Substitutions in a minibinder against flagellar FliJ

The binder covers a helical surface of the bacterial flagellar protein FliJ, where aromatic and aliphatic side chains lie among glutamines and a few charged residues. Every structure and outcome described here is computed, so all that is said about binding is prediction and has not been measured.

The FliJ target sequence is: MNTLELLLRLAKIREDQAMANARRATGQVNQAQGFQRQVLDYAKDYENQIMEGAKTGTSVAFIQDANAFREKLLLSSAEISNQIKGLSVNSEQALKVAMQAKLRSQGLGKLVAKAHLEARKKLARAELAQLEDGYMARFNRNSGTENA

The starting minibinder, 72 residues long, is: DAEVLRKLAEARARLGPEARREFDELVRRIRRLPPPLRVQLPFLAEIMHHQVRRGASDESIIRFLRRFAPEV

This is the structural model for those sequences.
């Protein structure tokens, strides 16, 4: 394996690692967003219970307890939002690294392909020169006076 | 963190068999999540502590646990 092909193999490994990291980081954002939706849904359930309790004359203690927990859920959602911001920054960074790794491996792939093409051209020219030398040797032998 | 474990244990002790199975499975699934996402465990502890303290039925608790479950 020549040096350029080794560099391409290493770039492909780095690209694979970067893509896996980007998928993991993006998945963490998606899971945190889903969790936040669940927290907000529970907060809405408690809001509905408070409204229904007020209409039916439920005890003040029940309403105060439900509202205190609803407020805890909203505070949790705010904390989750801060976590999502941090996870989103990490996801954006991981995606940038993955794109850079992909561009590098693509660039090296083009260089490997170019090197293979030039090597084939050089071999073809050398083969043509060998055929020309053979022809010239036969021509000189046949057309010259060496038939002597 | 001890407070979270205490709330989980207290709530679990008051559940019937079916609700307890659902609760245990959910805790297991949350613990398999990546570390930044395990914040769901303190949240579950607070919900379960509140639901059990207010006397929610096992059926009601099972409905909450199934809605809470993290996506597969």
């Amino acid at each position: 394996m020549n040096t350029l092909e080794l560099l391409l193999r290493l770039a492909k490994i780095r690209e694979d690692q970067a893509m896996a990291n980007a998928r993991r980081a993006t998945g963490q954002v998606n899971q945190a967003q889903g969790f936040q939706r669940q927290v907000l849904d529970y907060a809405k359930d408690y809001e509905n219970q408070i409204m229904e309790g007020a209409k039916t004359g439920t005890s003040v203690a029940f309403i105060q307890d439900a509202n205190a927990f609803r407020e805890k859920l909203l505070l949790s959602s705010a904390e989750i939002s801060n976590q999502i911001k941090g996870l989103s920054v990490n996801s954006e960074q991981a995606l940038k690294v993955a794109m850079q790794a992909k561009l590098r491996s693509q660039g090296l792939g083009k260089l490997v392909a170019k090197a293979h093409l030039e090597a084939r051209k050089k071999l073809a020219r050398a083969e043509l020169a060998q055929l020309e030398d053979g022809y010239m040797a036969r021509f000189n032998r046949n057309s010259g006076t060496e038939n002597a | 963190d001890a407070e979270v474990l205490r709330k989980l244990a207290e709530a679990r002790a008051r559940l019937g068999p079916e609700a307890r199975r659902e609760f245990d499975e959910l805790v297991r699934r949350i613990r398999r999540l990546p570390p930044p996402l395990r914040v769901q465990l303190p949240f579950l502890a607070e919900i379960m502590h509140h639901q059990v303290r207010r006397g929610a039925s096992d059926e009601s608790i099972i409905r909450f646990l199934r809605r809470f479950a993290p996506e597969v």

Each candidate is compared with the parent sequence, meaning the best design up to that point. Substitutions always refer to the binder.

The first candidate puts methionine at two sites in helix 3, F43M and H50M. The starting design has no reliable placement on FliJ, so neither old residue has known partners. The candidate scores below the parent sequence. It cannot be placed either, leaving no contacts to explain the result.

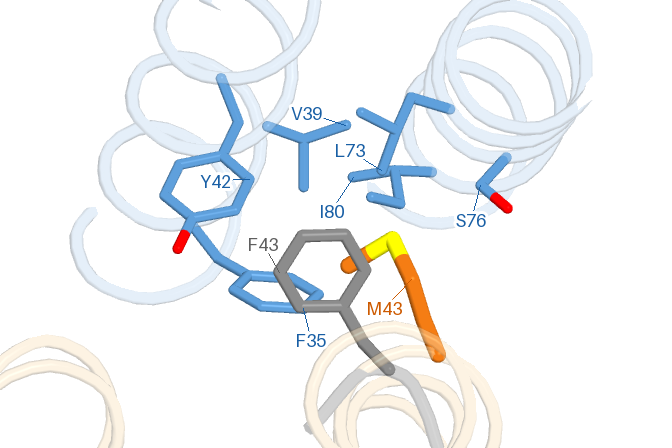
F43M is shown with the old side chain in gray, the new one in orange, and target residues including F35, S76 and I80 in blue. In every panel, a dashed line is a polar contact in that particular model; the text follows the consensus of the predictions, so the two can differ.

H50R alone exchanges the same histidine for a longer, positively charged arginine. Predicted affinity falls. The binding mode remains uncertain, and so does the cause.

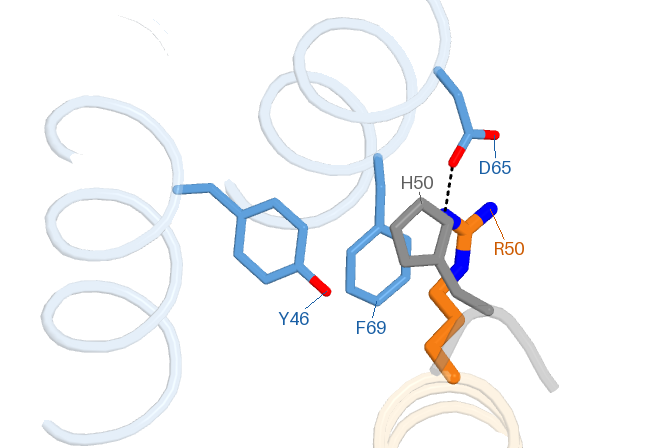
H50R is shown beside target Y46, D65 and F69.

With H50V, that position takes a small, branched, nonpolar side chain. This is predicted to be harmful, again without a dependable pose. As two very different replacements both lose ground, histidine may offer something specific here.

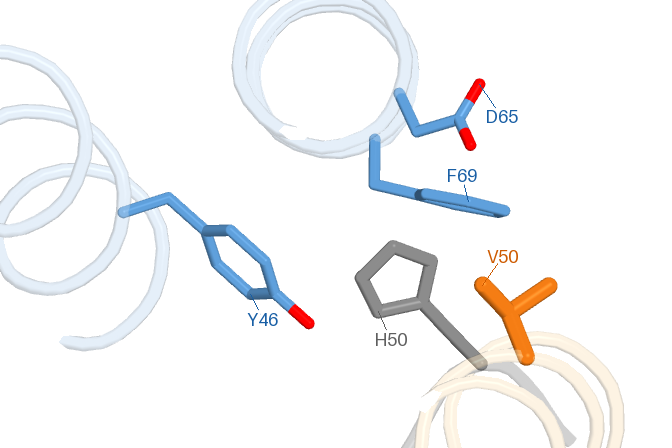
H50V appears with target Y46, D65 and F69.

R53A trims a helix 3 arginine, whose partners are likewise unknown, to alanine. The candidate scores about level with the parent sequence and still has no clear placement. The arginine is kept.

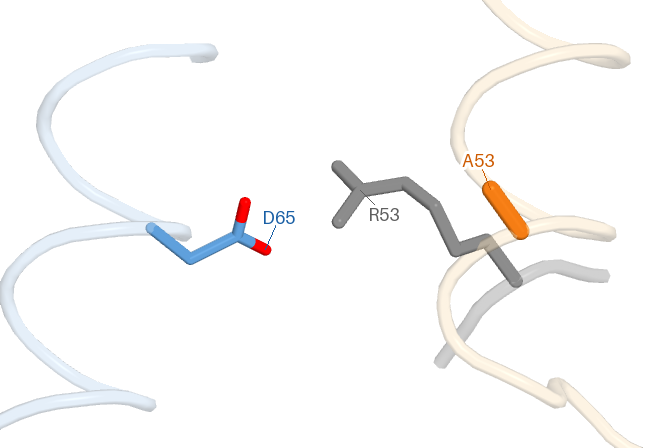
R53A is drawn with target D65.

F43I and L44V together shrink two adjacent hydrophobic residues in helix 3, neither with assignable contacts. The modelled interface improves greatly, and this becomes the parent sequence. The binder now takes a definite pose, with I43 against target F35, S76 and I80, and V44 also against F35. Compact branched side chains may let the helix settle closer to FliJ, although the share of each substitution is unknown.

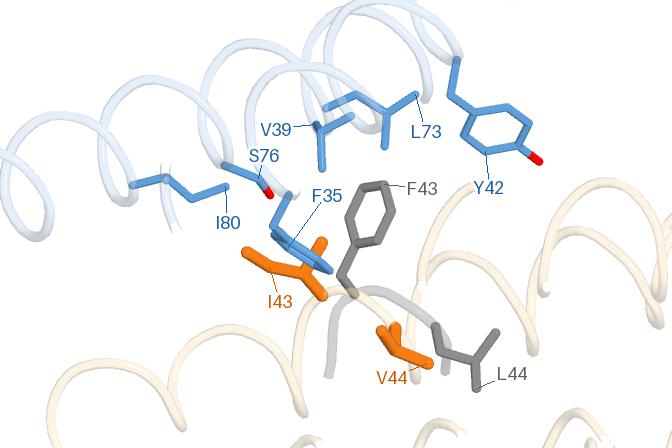
F43I and L44V are shown among target F35, V39, Y42, L73, S76 and I80.

H50L and Q51L replace two polar residues in helix 3. In the parent sequence, H50 hydrogen-bonds to target Y46 and lies against both Y46 and F69, while Q51 touches and hydrogen-bonds to target Y42. Predicted affinity falls sharply, and the pose becomes uncertain again. Leucine cannot bond to a tyrosine hydroxyl, which suggests that at least one of these polar links helps to position the binder.

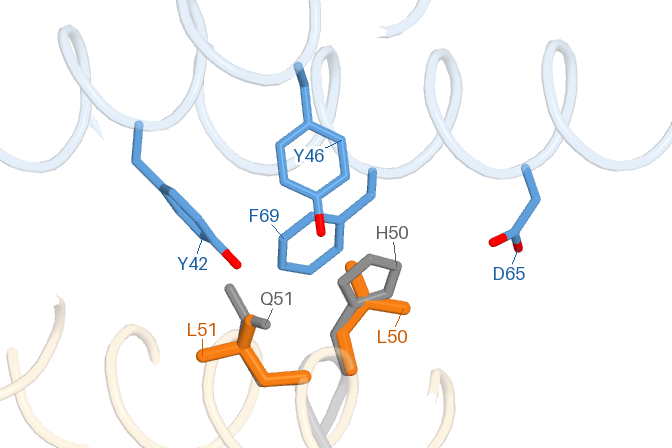
H50L and Q51L are overlaid on the parent's pose, with target Y42, Y46, D65 and F69.

The next candidate combines L33Y, at a loop residue touching target Q31, with L37R, at a helix 3 residue touching target Q28, A32 and L87. It scores far below the parent sequence. Y33 still meets Q31, but R37 finds no stable partner, and the hydrogen bonds from binder Q40 to target Q31 and from binder R67 to target Q38 disappear. A charge in leucine's partly nonpolar seat is a plausible cause, though the tyrosine may contribute.

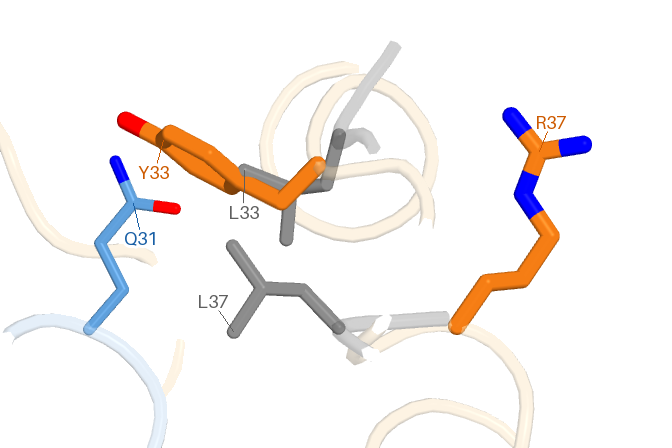
L37R and L33Y are shown with target Q31, the old binder overlaid on the new pose.

P34V alters the loop before helix 3, where the proline rests on target Q28. The modelled interface deteriorates. Valine reaches Q28 too, but binder Q40 loses its hydrogen bond to target Q31. Proline restricts the backbone, so its value may lie in holding the shape of the loop.

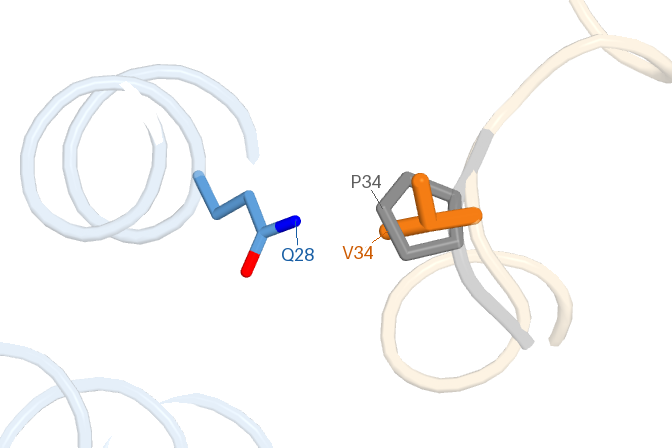
P34V is drawn next to target Q28.

V39F enlarges a helix 3 residue that touches target E79. Predicted affinity rises, and the substitution is carried forward. F39 lies against target F35, I80 and Q83, and binder H50 gains a hydrogen bond to target D65, although binder L33 and L37 lose touch with target Q31 and A32, respectively. The ring probably covers hydrophobic surface that valine is too short to reach.

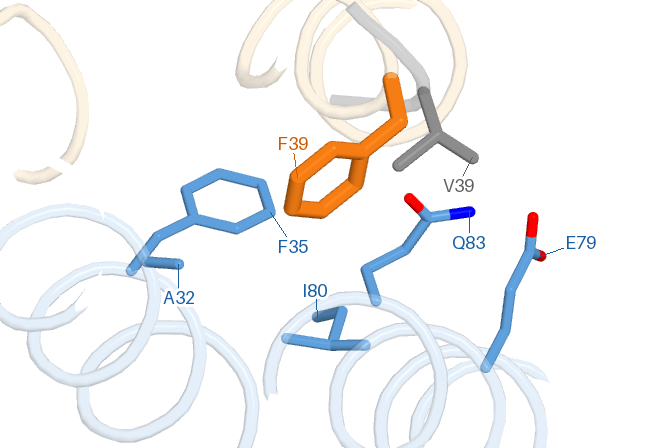
V39F is shown with target A32, F35, E79, I80 and Q83.

Q40P and E46W come together in helix 3. Q40 hydrogen-bonds to target Q31 and leans on F35, while E46 contacts target F69 and K72, forming a salt bridge with the lysine. The pair is predicted to be harmful. P40 keeps only the F35 contact, and W46 spreads over target F69, K72 and L73 without the charge pairing. Either the lost polar links or proline's effect on the helix could be responsible.

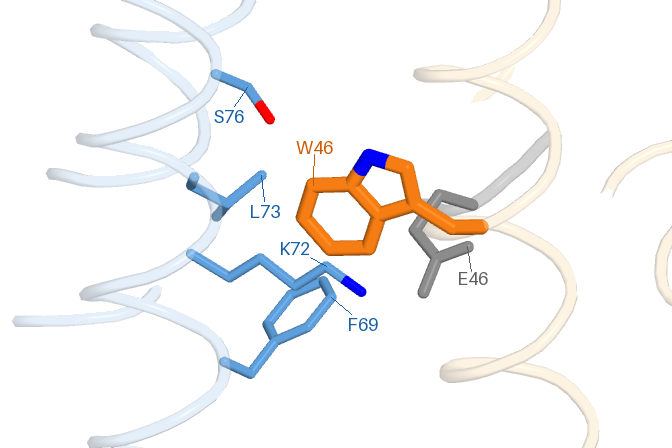
E46W appears with target F69, K72, L73 and S76.

In helix 4, F64T replaces a ring that touches target Y42 with a small polar side chain. The candidate scores above the parent sequence and takes its place. T64 still touches Y42. Elsewhere, binder R53 gains a salt bridge to target D65, and binder R54 and L37 gain contact with target Y46 and A32, while binder F39 and Q51 lose some packing. Less bulk beside Y42 may allow the helices to seat more favorably.

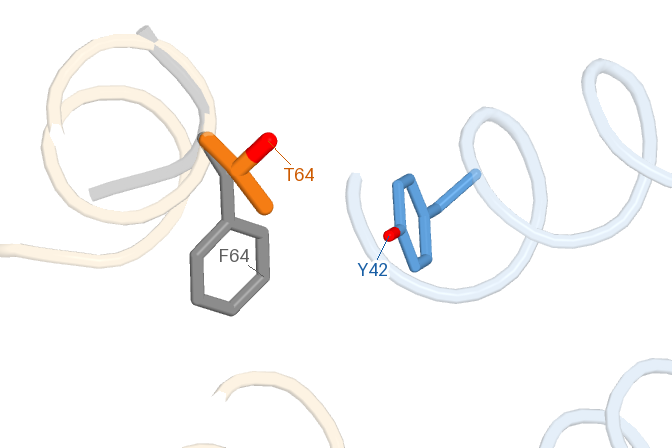
F64T is drawn beside target Y42.

L37H and V44I change two helix 3 residues, the leucine lying against target Q28, Q31 and A32 and the valine against target F35. Predicted affinity falls. H37 hydrogen-bonds to Q31 and the backbone of Q28, and I44 stays on F35, but binder Q40 and R67 lose their bonds to target Q31 and Q38. The new hydrogen bonds may merely displace old ones, or the larger isoleucine may crowd F35.

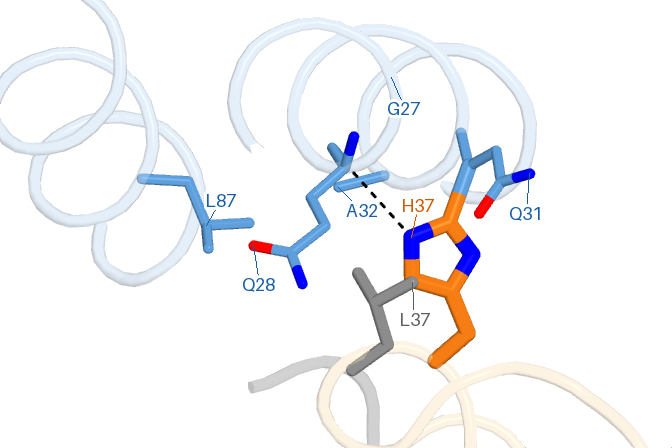
L37H is shown among target G27, Q28, Q31, A32 and L87.

F68N puts a small amide in helix 4, where the phenylalanine contacts target F35, Q38, V39 and Y42. The modelled interface deteriorates. Of these partners, N68 reaches only F35, and binder R54 also loses its hydrogen bond to target Y46. A large nonpolar side chain seems to be needed to span the surface between the two target rings.

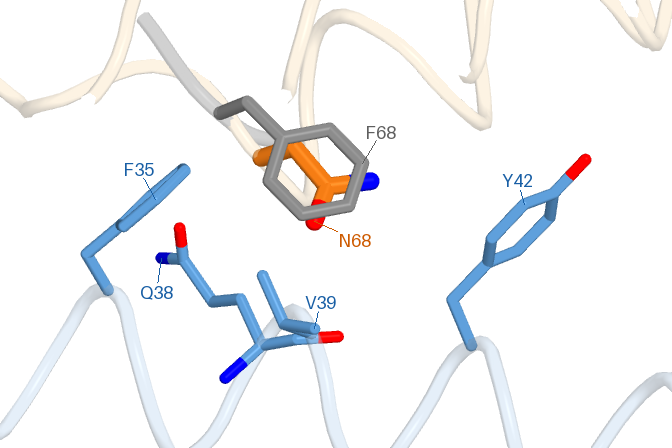
F68N appears with target F35, Q38, V39 and Y42.

Q40W brings a bulky ring to the helix 3 position that bonds to target Q31 and touches F35. The change is predicted to be harmless but no real gain, so the parent sequence stays. W40 lies against both residues without the hydrogen bond, and added packing may offset the lost polar contact.

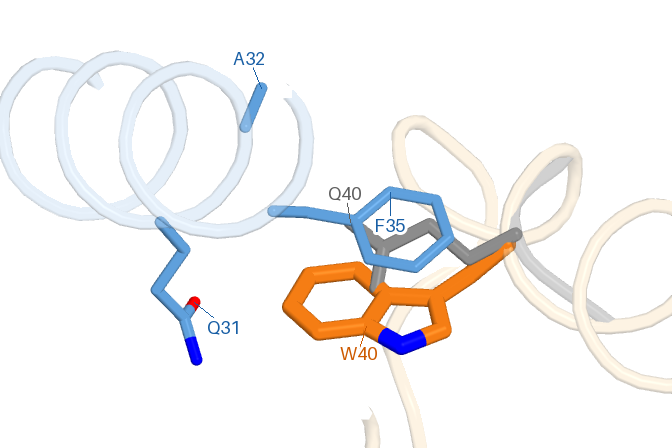
Q40W is drawn with target Q31, A32 and F35.

Q40S instead shortens the glutamine that links to target Q31 and F35. Predicted affinity is essentially unchanged, and glutamine is retained. Serine touches F35 and makes no bond to Q31, which suggests that neither this bond nor side-chain size matters much here.

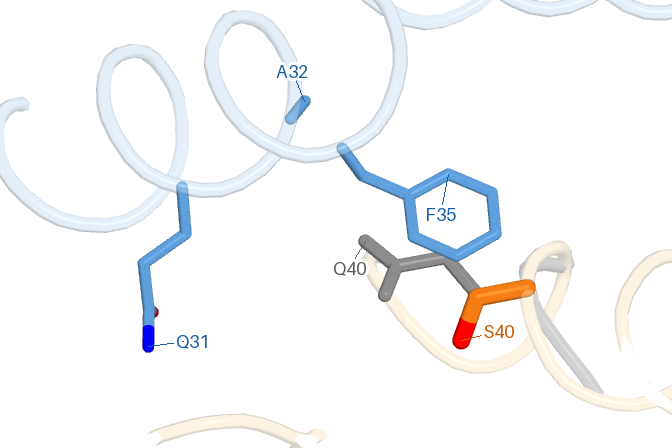
Q40S is shown near target Q31, A32 and F35.

Q40P now replaces the same glutamine with no accompanying substitution. The candidate scores below the parent sequence. Like serine, proline keeps target F35 and gives up the Q31 bond, so that loss is an unlikely explanation. More probably, proline's ring and missing amide hydrogen disturb helix 3, and binder L37 does slip away from target A32.

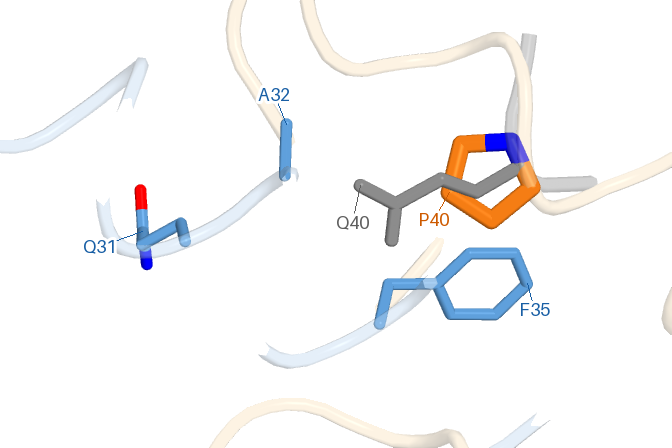
Q40P appears beside target Q31, A32 and F35.

Q40G and Q51F replace the glutamines that hydrogen-bond to target Q31 and Y42, respectively. The modelled interface deteriorates severely. G40 only grazes target F35, and F51 meets Y42 without a hydrogen bond. Binder I47 also leaves Y42, and binder H50 loses its bond to target D65. Glycine may loosen the helix while phenylalanine crowds the tyrosine, but their effects cannot be separated.

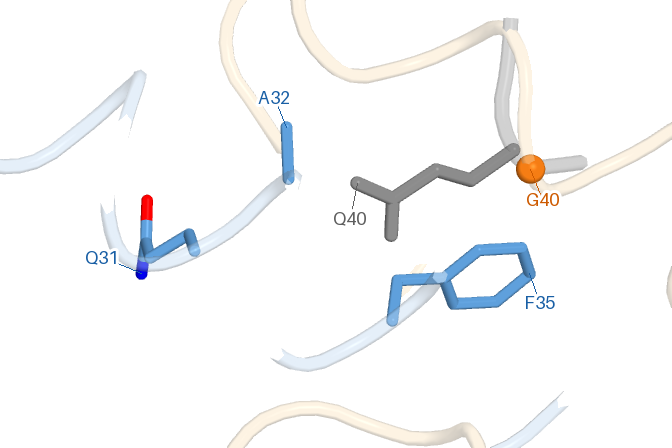
Q40G is drawn alongside target Q31, A32 and F35.

Another candidate pairs Q40P, at the contact with target Q31 and F35, with H50R, where histidine bonds to target Y46 and D65 and rests against Y46 and F69. Predicted affinity falls steeply. P40 keeps F35. R50 keeps F69 and forms a salt bridge with D65, but it leaves Y46, and binder R53 loses its own bridge to D65. The drop exceeds that for proline alone, suggesting that arginine fits the aromatic site poorly and competes with R53.

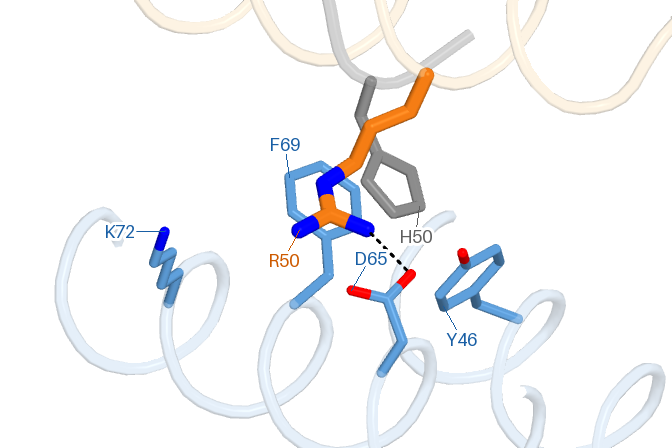
H50R is shown with target Y46, D65, F69 and K72.

The best design overall carries V39F, F43I, L44V and F64T. It scores far above the starting design and has a confidently predicted interface.

Its sequence is: DAEVLRKLAEARARLGPEARREFDELVRRIRRLPPPLRFQLPIVAEIMHHQVRRGASDESIIRTLRRFAPEV

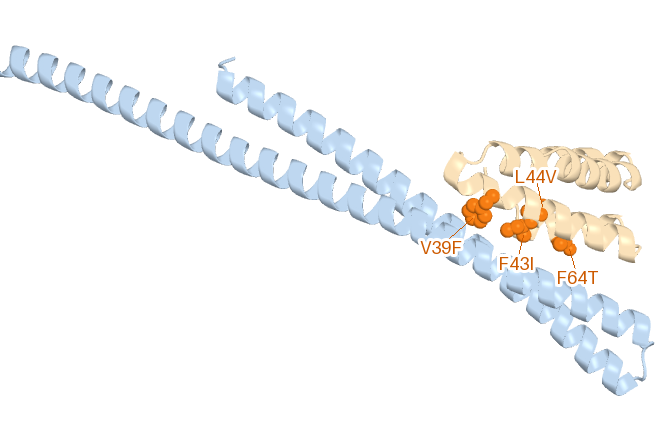
The whole final complex is shown with the target in pale blue, the binder in pale orange, and side chains that differ from the start as orange spheres.

Against FliJ, the predictions favor a binder that covers the hydrophobic surface around target F35 and I80 with side chains of well-matched size. That means compact branched residues at binder positions 43 and 44, phenylalanines at 39 and 68, and leucine at 37, preceded by a loop proline at 34. At position 64, beside target Y42, small threonine is preferred to phenylalanine.

Farther along the site, the predictions favor polar partners for the target's tyrosines and charges. Binder H50 bonds to target Y46 and D65, and binder Q51 to target Y42, next to the nonpolar binder I47. Binder E46, R53 and R67 pair with target K72, D65 and D45, respectively, and binder R54 bonds to target Y46 and Q49. Position 40 accepts glutamine, serine or tryptophan. The models disfavor proline at 40, replacing H50 and shrinking F68. On the weaker evidence of paired substitutions, they also disfavor a charged or polar residue at 37, glycine at 40, tryptophan at 46 and a nonpolar residue at 51.